# Substitutions in an antibody Fv modelled against a molybdopterin synthase sulfur carrier subunit

The target was the sulfur carrier subunit of molybdopterin synthase from Chloroflexota, a small protein of molybdenum cofactor biosynthesis. Its site comprised a largely hydrophobic patch of helix and strand, a loop bearing acidic residues, and the C-terminal tail.

Target sequence: MTTVHVRLYAGLQDMIGARDIDMDLPAGATVARLREQLGQQYPVVQAFLPVLVCAVDEEYVPNEHVLREGDRVALIPPVSGGR

Starting Fv: VH: QVQLPESGPRLVKPSETLSLTCSVSGESSSLSIIFWTWIRQHPGKGLEWIGNIVAPPFRRYSPSLKTRLTISIDTSKNQFYLRLNSATAADTAVYYCARLLYELDPDGNLVYAIDVWGQGTTVTVSS VL: DIVMTQSPLSLPVTPGEPASISCRSSQSLLDSNGVSYLDWYLQKPGQSPQLLIYLASNRASGVPDRFSGSGSGTYFTLKISRVEAEDVGVYYCMQTYDFNPTFGQGTKVEIK

Structure prediction before any mutation:
């Protein structure tokens, strides 16, 4: 079991009702698994899952990126005009 | 129509900082993530990605330039910037700003591509 | 870095004839959803590059249907069914699989 600290940006904060959440993931989980589990926990964000960008240590990372215990993860949703 | 004019000095002395501005203009209302991108093209050669920035400011830099490179954004001015420290003759190139668009179209299909390029600005690094 | 290798590097063409350009990547560009992260750009003489094909096979808005892209994984092809004089320039493939985009060397297409 791996716990990551998730910072939510833009409309994700309003949809989920928090700026920060902790997520418990299976050991060896990737960003792809994080997206899936986020959608299961918060169905309201399902529409954003395919285009959600994940960043770790101020760099955005691909779906295959393996998450580690205590990682600080930012989730960036689409916004009007990409701003 | 989105436009991305580049501006900045066309001549830079060796060891000094190469600094460019991309001014973003035009209408864009689609729901997307945009990676605001710098690309360069050396004389007579191909294209090289330099780096990009998404707001809130998260960045990726080309590994070969990372130690000298800063990309920043000012959303209130609709501008993003390139700073390349310790310039050498090898940095002589045409510099492009570009919009790398990441979105779902109305049919739910992924779009991920550079759909808008600036006109390019030539920077020469010379004594 | 993912290395992109184009062939041929120079392609003299006769108007009205077909043309084909290949692009090979040093590793697979295919994700778990079946998407291949390979784009094609054309840089006409004196101009900035412009998008032709994105994600292997999708034509960008305004691109004539004589242009088509195919391929998956590590090998991709851009085809021009009937070359026109306005198609001259340098064609580049670009990968976006790992968020560190890299370009092929370019293929110069010119009228013989």
């Amino acid at each position: 079991m791996t716990t990551v600290h998730v910072r939510l940006y833009a409309g994700l904060q309003d949809m989920i009702g928090a700026r920060d959440i902790d997520m418990d993931l299976p050991a060896g989980a990737t960003v792809a698994r994080l997206r899936e589990q986020l959608g299961q926990q918060y169905p309201v964000v399902q529409a954003f899952l395919p285009v959600l960008v994940c960043a770790v240590d101020e760099e955005y990372v691909p779906n295959e990126h393996v998450l580690r215990e205590g990682d600080r993860v930012a989730l960036i949703p689409p916004v009007s005009g990409g701003r | 129509q989105v436009q991305l004019p580049e501006s900045g000095p066309r001549l830079v002395k060796p060891s000094e900082t190469l600094s460019l501005t991309c001014s973003v203009s035009g209408e864009s209302s689609s729901l997307s993530i945009i990676f605001w991108t710098w690309i360069r093209q050396h004389p007579g050669k191909g294209l090289e990605w330099i780096g990009n920035i998404v707001a809130p400011p998260f960045r990726r830099y080309s590994p070969s330039l990372k130690t000298r490179l800063t990309i920043s954004i000012d959303t209130s001015k609709n501008q993003f910037y390139l700073r390349l420290n310790s310039a050498t003759a090898a940095d002589t190139a045409v510099y492009y700003c570009a919009r790398l668009l990441y979105e779902l179209d109305p049919d739910g299909n992924l779009v991920y591509a550079i759909d808008v390029w600036g006109q390019g600005t030539t920077v020469t690094v010379s004594s | 870095d993912i290395v992109m290798t184009q062939s041929p590097l120079s392609l003299p063409v006769t108007p009205g004839e077909p043309a084909s350009i290949s692009c090979r990547s040093s590793q697979s560009l295919l994700d778990s959803n079946g998407v291949s992260y390979l784009d094609w750009y054309l840089q006409k003489p004196g101009q900035s590059p412009q998008l032709l094909i994105y994600l292997a096979s999708n034509r960008a808005s305004g691109v004539p249907d004589r242009f088509s892209g195919s391929g998956s994984g590590t090998y991709f092809t851009l085809k021009i069914s009937r070359v026109e004089a306005e198609d001259v320039g340098v064609y580049y493939c670009m990968q976006t699989y790992d968020f560190n985009p890299t370009f092929g060397q370019g293929t110069k297409v010119e009228i013989k």

All structures and binding outcomes described here were computed rather than measured. Residues are numbered sequentially along each chain, with antibody positions marked VH or VL.

In the starting model, CDR-H1 lay along the target's tail, CDR-H2 met its strands and E58–Y60, CDR-H3 rested on its V51 and V53, and CDR-L3 covered its Y60–P62. Each trial modified the working design, the best obtained up to that point.

## 1. VH P56S

In the VH P56S variant, predicted binding was about as strong as in the starting design, which was retained. The CDR-H2 proline had packed against target Y9, whereas serine made no lasting contact, suggesting that this packing contributed little.

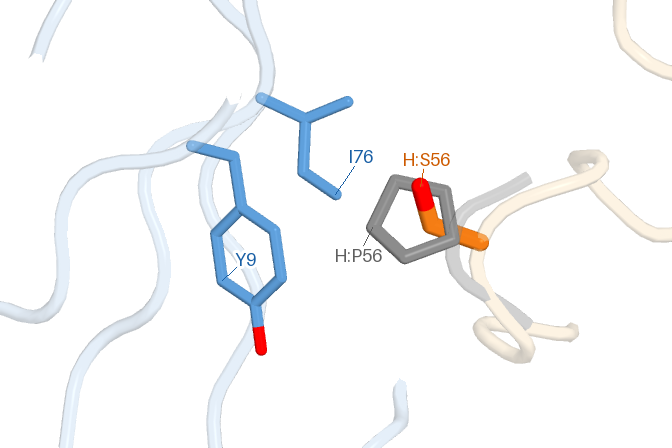
VH P56S near target Y9 and I76, with the old side chain gray, the new one orange and target residues blue. Each close-up shows one of several predicted models, with close polar atoms joined by dashes; the discussion ignores those that don't recur across predictions.

## 2. VH S28K + VH Y102R + VL F99L

With VH S28K + VH Y102R + VL F99L, predicted binding improved, and this became the working design. In CDR-H3, arginine preserved the tyrosine's packing on target V51 and V53 and added hydrogen bonds to the backbone of target P50 and V51, despite lying near the positive R35. Its long side chain can cover hydrophobic surface while its tip reaches carbonyls. VH L110 also gained contact with target V51.

VL L99 covered target Y60–P62 as phenylalanine had, and VH K28, like serine, only grazed target G81. The arginine was a plausible source of the gain, but this trial did not isolate it.

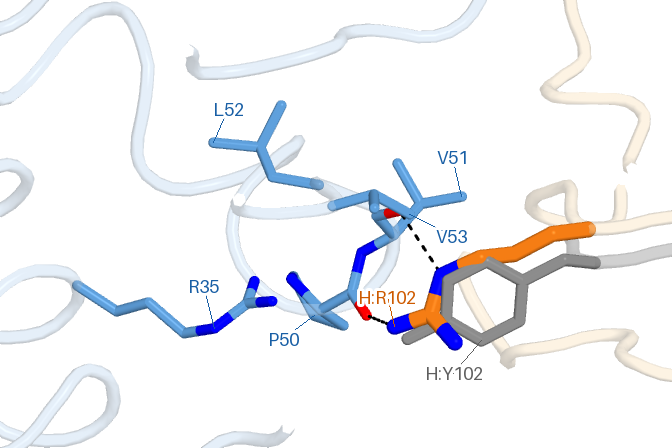
VH Y102R beside target R35 and P50–V53.

## 3. VH L31D + VH I33L + VH L110I

VH L31D + VH I33L + VH L110I was expected to lower affinity sharply and was discarded. Aspartate at VH 31 lost the leucine's packing on target P78 and V79, a nonpolar surface ill suited to a charge. Leucine at VH 33 kept target I76–P78 and reached V79, but gave up L52 and V53. VH I110 still met target V51, so the CDR-H1 changes seemed the likelier cause.

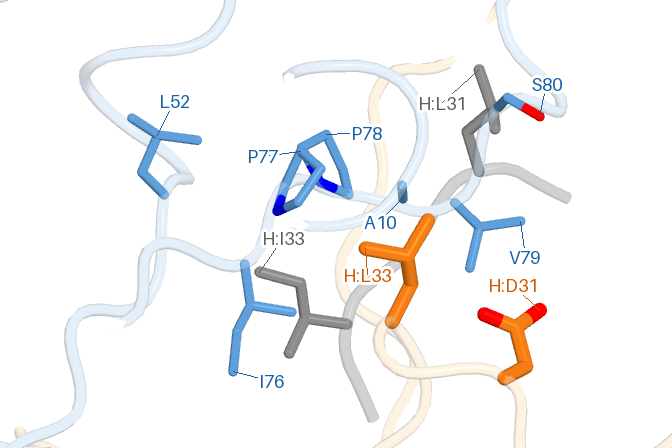
VH I33L and VH L31D with target A10, L52 and I76–S80.

## 4. VH I34P + VH P56I + VL D31Q

Under VH I34P + VH P56I + VL D31Q, the predicted interface became much weaker, and the set was rejected. The complex could not be modelled reliably. Previously, VH I34 had packed on target G82 and VH P56 on target Y9, while VL D31 had no stable partner. Proline restricts the backbone and may have distorted CDR-H1, although no single cause could be established.

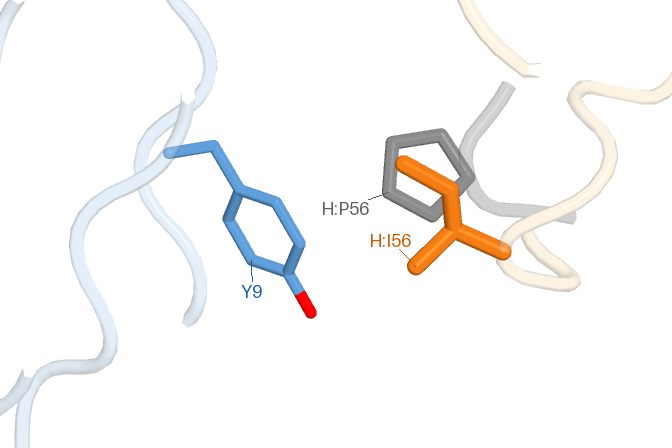
VH P56I near target Y9.

## 5. VH K28F + VH I34V + VH F35A

The computed outcome of VH K28F + VH I34V + VH F35A was a loss of binding, leaving the working design unchanged. Alanine at VH 35 could not replace the ring that had packed on target V53 and Y60. VH V34 lost target G82 and merely brushed V79, and VH F28 lost the lysine's marginal contact with G81. New contacts elsewhere, including VH L110 on target P78, evidently did not compensate.

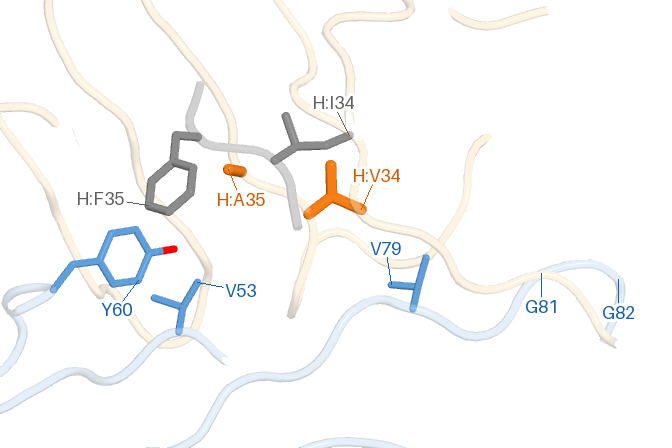
VH F35A and VH I34V with target V53, Y60, V79, G81 and G82.

## 6. VH P56G

Binding was predicted to remain steady with VH P56G, which was not adopted. Glycine, like serine, lost the packing on target Y9, again suggesting that this contact was dispensable. Elsewhere, VH R102 gained a hydrogen bond to the backbone of target L52, and the salt bridge from framework VH K66 to target E59 disappeared.

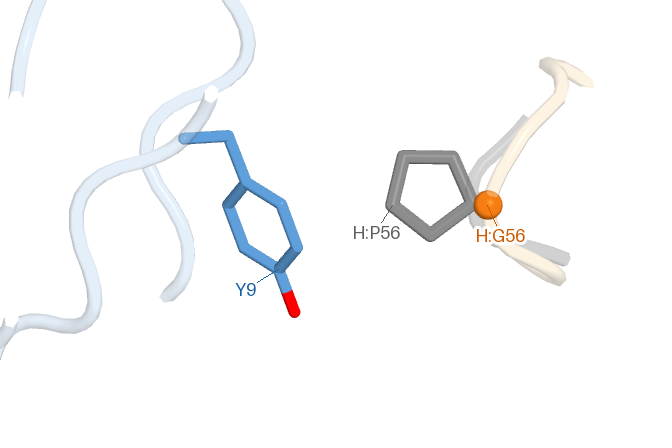
VH P56G near target Y9.

## 7. VH S29H + VH I34F + VH N52G

The VH S29H + VH I34F + VH N52G variant was predicted to bind more weakly than the working design and was set aside. VH S29 had hydrogen-bonded to target S80, VH I34 had packed on G82, and VH N52 had hydrogen-bonded to Y60. None of the replacements held a contact, and the antibody shifted on the target. Added bulk beside the tail and the missing amide in CDR-H2 could each have contributed.

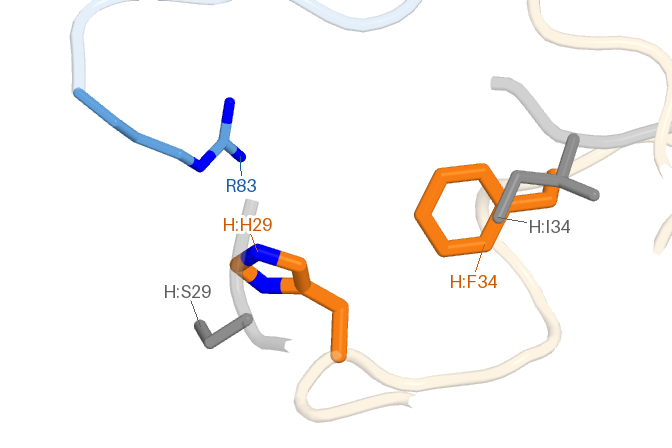
VH S29H and VH I34F near target R83, with the earlier binder superimposed on the new pose.

## 8. VH S32W + VH F58H + VL L99Y

For VH S32W + VH F58H + VL L99Y, predicted binding deteriorated severely, and the substitutions were dropped. No dependable binding arrangement emerged. VH S32 had formed a backbone hydrogen bond with target V79, which a bulky tryptophan might disturb. VH F58 had packed among target A55, E58, A74 and I76, mostly nonpolar surroundings less suited to histidine. Tyrosine also enlarged VL 99 against target Y60–P62. These possible effects could not be separated.

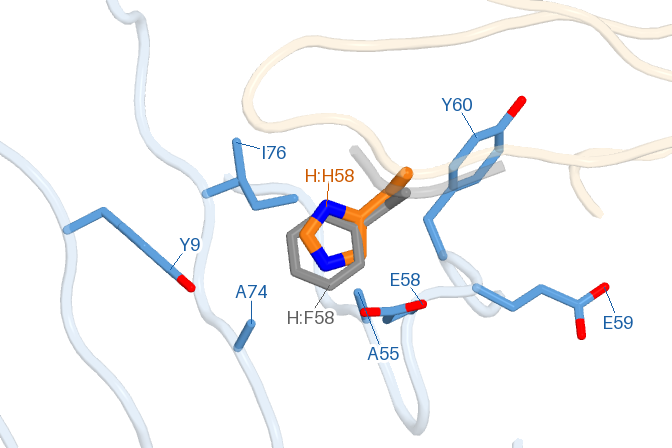
VH F58H among target Y9, A55, E58–Y60, A74 and I76.

## 9. VH F35M + VH R59I + VH R102D

VH F35M + VH R59I + VH R102D was expected to reduce affinity greatly and was not kept. The placement of the antibody became uncertain. Aspartate at VH 102 might complement target R35 in charge, but it is short and cannot donate hydrogen bonds to carbonyls as arginine does. The variant also removed the VH F35 ring from target V53 and Y60 and altered VH R59, whose backbone had paired with target E58, so the cause remained unresolved.

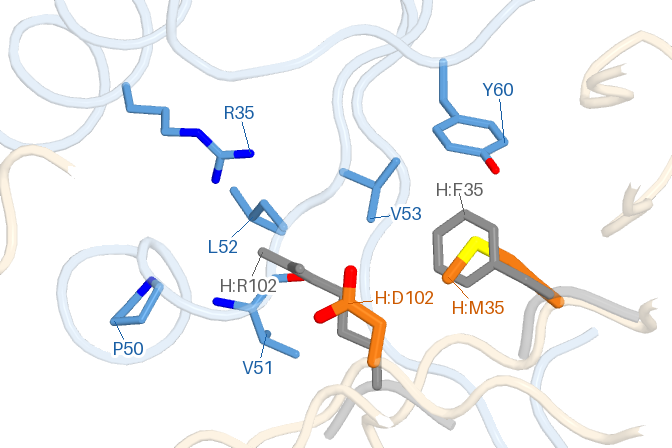
VH R102D and VH F35M, superimposed on the earlier pose, with target R35, P50–V53 and Y60.

## 10. VL Y97D

Under VL Y97D, the modelled interface became neither stronger nor weaker, and tyrosine was retained. This CDR-L3 residue had hydrogen-bonded to target E64, whereas aspartate placed a like charge nearby. The salt bridge between VH K66 and target E59 was also lost. These polar contacts apparently mattered little, perhaps because water competes for them.

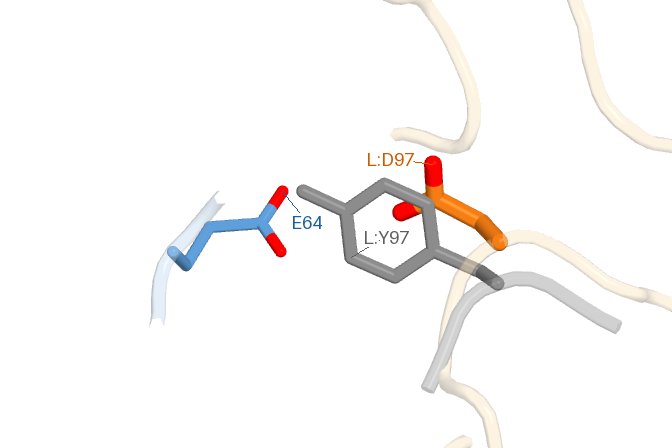
VL Y97D beside target E64.

## 11. VH R102Y

The predicted outcome of the reversion VH R102Y was a loss of binding, so arginine stayed. Tyrosine still packed on target V51 and V53 and hydrogen-bonded to the backbone of P50, but lacked the bond to V51. Among other rearrangements, VH L110 lost target V51 and VH I33 lost I76. This single substitution isolated the benefit of arginine, whose backbone bonding and effect on neighbouring packing probably outweighed any repulsion from target R35.

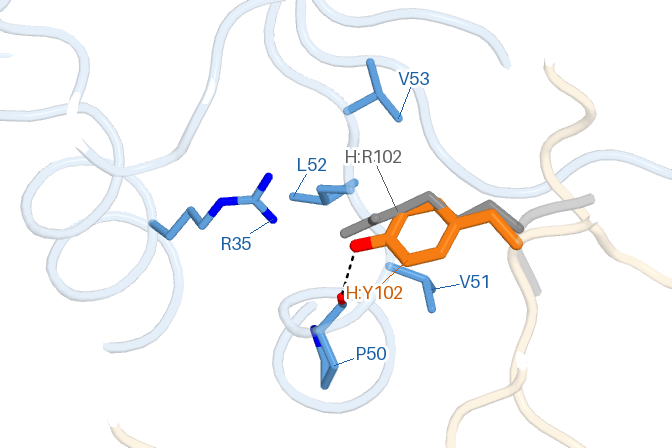
VH R102Y beside target R35 and P50–V53.

## 12. VL N100D

With VL N100D, predicted binding improved, and the substitution was carried forward. Neither asparagine nor aspartate at this CDR-L3 position made a persistent contact with the target, so the contacts did not explain the gain.

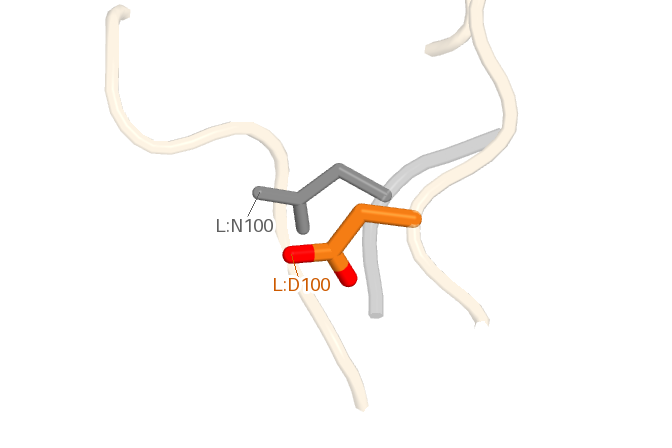
VL N100D, with no target residue close enough to be drawn.

## 13. VH F35L + VH A55E + VH L110A

In the VH F35L + VH A55E + VH L110A variant, computed binding was far weaker than in the working design, which was retained. Leucine at VH 35 kept target Y60 but no longer reached V53, and alanine at VH 110 exchanged target V51 for P50. VH E55 only skimmed target I76, as alanine had, but brought a charge near it. Thinner coverage of the target's valines was a plausible, though unisolated, cause.

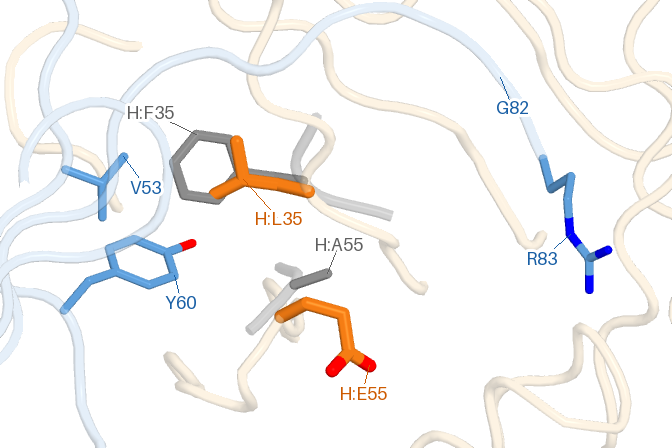
VH F35L and VH A55E with target V53, Y60, G82 and R83.

## 14. VH N52D + VH L104M

Predicted binding held steady with VH N52D + VH L104M, and the pair was not adopted. Aspartate, similar in shape to asparagine, preserved the hydrogen bond to target Y60 and also packed against it. Methionine kept the leucine's contact with target V51 and extended to P50. Both replacements appeared to preserve the existing roles.

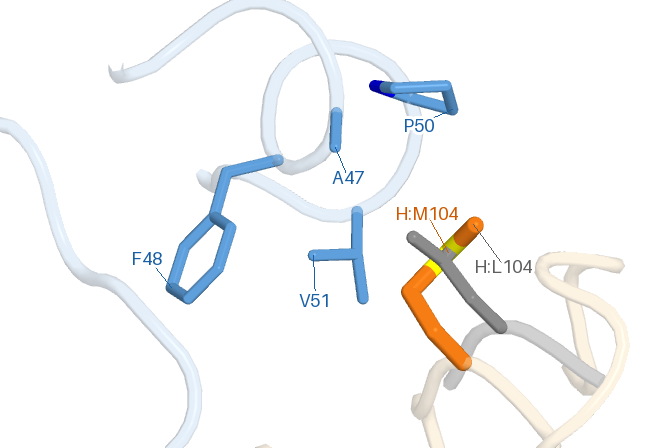
VH L104M beside target A47, F48, P50 and V51.

## 15. VH V54T + VH E103Y

VH V54T + VH E103Y was expected to raise affinity and became the working design. Threonine in CDR-H2 gave up the valine's packing on target Y60 and lightly touched I76, while VH N52 gained packing on Y60. VL Y97 lost contact with target E64. Tyrosine at VH 103, like glutamate, hardly reached target V51. Removing a charge beside a hydrophobic patch may have helped, but the contacts offered no clear explanation, and neither substitution was tested alone.

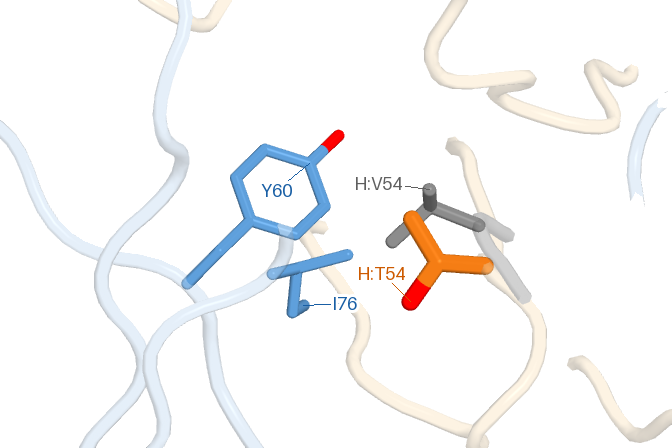
VH V54T near target Y60 and I76.

## The resulting design and the target's preferences

The best design carried VH S28K + V54T + Y102R + E103Y and VL F99L + N100D. It was predicted to bind far better than the starting Fv, with a confidently modelled interface.

Final Fv: VH: QVQLPESGPRLVKPSETLSLTCSVSGEKSSLSIIFWTWIRQHPGKGLEWIGNITAPPFRRYSPSLKTRLTISIDTSKNQFYLRLNSATAADTAVYYCARLLRYLDPDGNLVYAIDVWGQGTTVTVSS VL: DIVMTQSPLSLPVTPGEPASISCRSSQSLLDSNGVSYLDWYLQKPGQSPQLLIYLASNRASGVPDRFSGSGSGTYFTLKISRVEAEDVGVYYCMQTYDLDPTFGQGTKVEIK

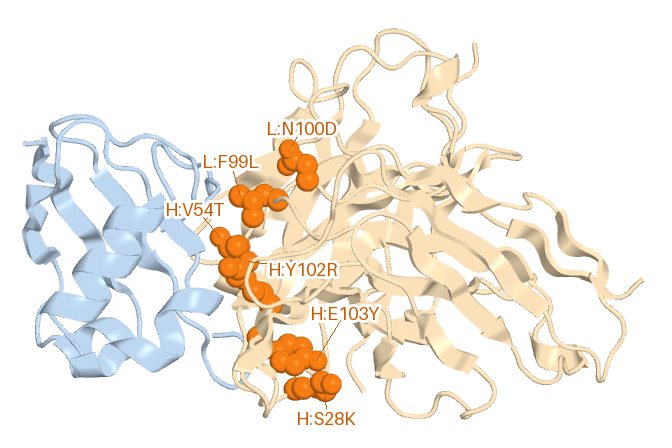
The final complex, with the target pale blue, the binder pale orange and side chains differing from the start as orange spheres.

The predictions favored hydrophobic coverage of the target's V51–V53, Y60 and I76–V79. This came from aliphatic VH L31, I33, L104 and L110, aromatic VH F35 and F58, and VL L99. They also favored arginine over tyrosine at VH 102, where it bonded to the backbone of target P50–L52. A small hydrogen-bonding residue at VH 52 suited target Y60, while VH S32 and R59 paired with the target's backbone. VL D100 and the combination of VH T54 and Y103 were preferred for less evident reasons, whereas VH 56 and VL 97 tolerated the single substitutions tried.

On the evidence of combined substitutions only, the predictions argued against replacing VH I34, F35 or F58, shortening VH L110, crowding the target's tail with bulky residues, or introducing acidic side chains against its hydrophobic surface.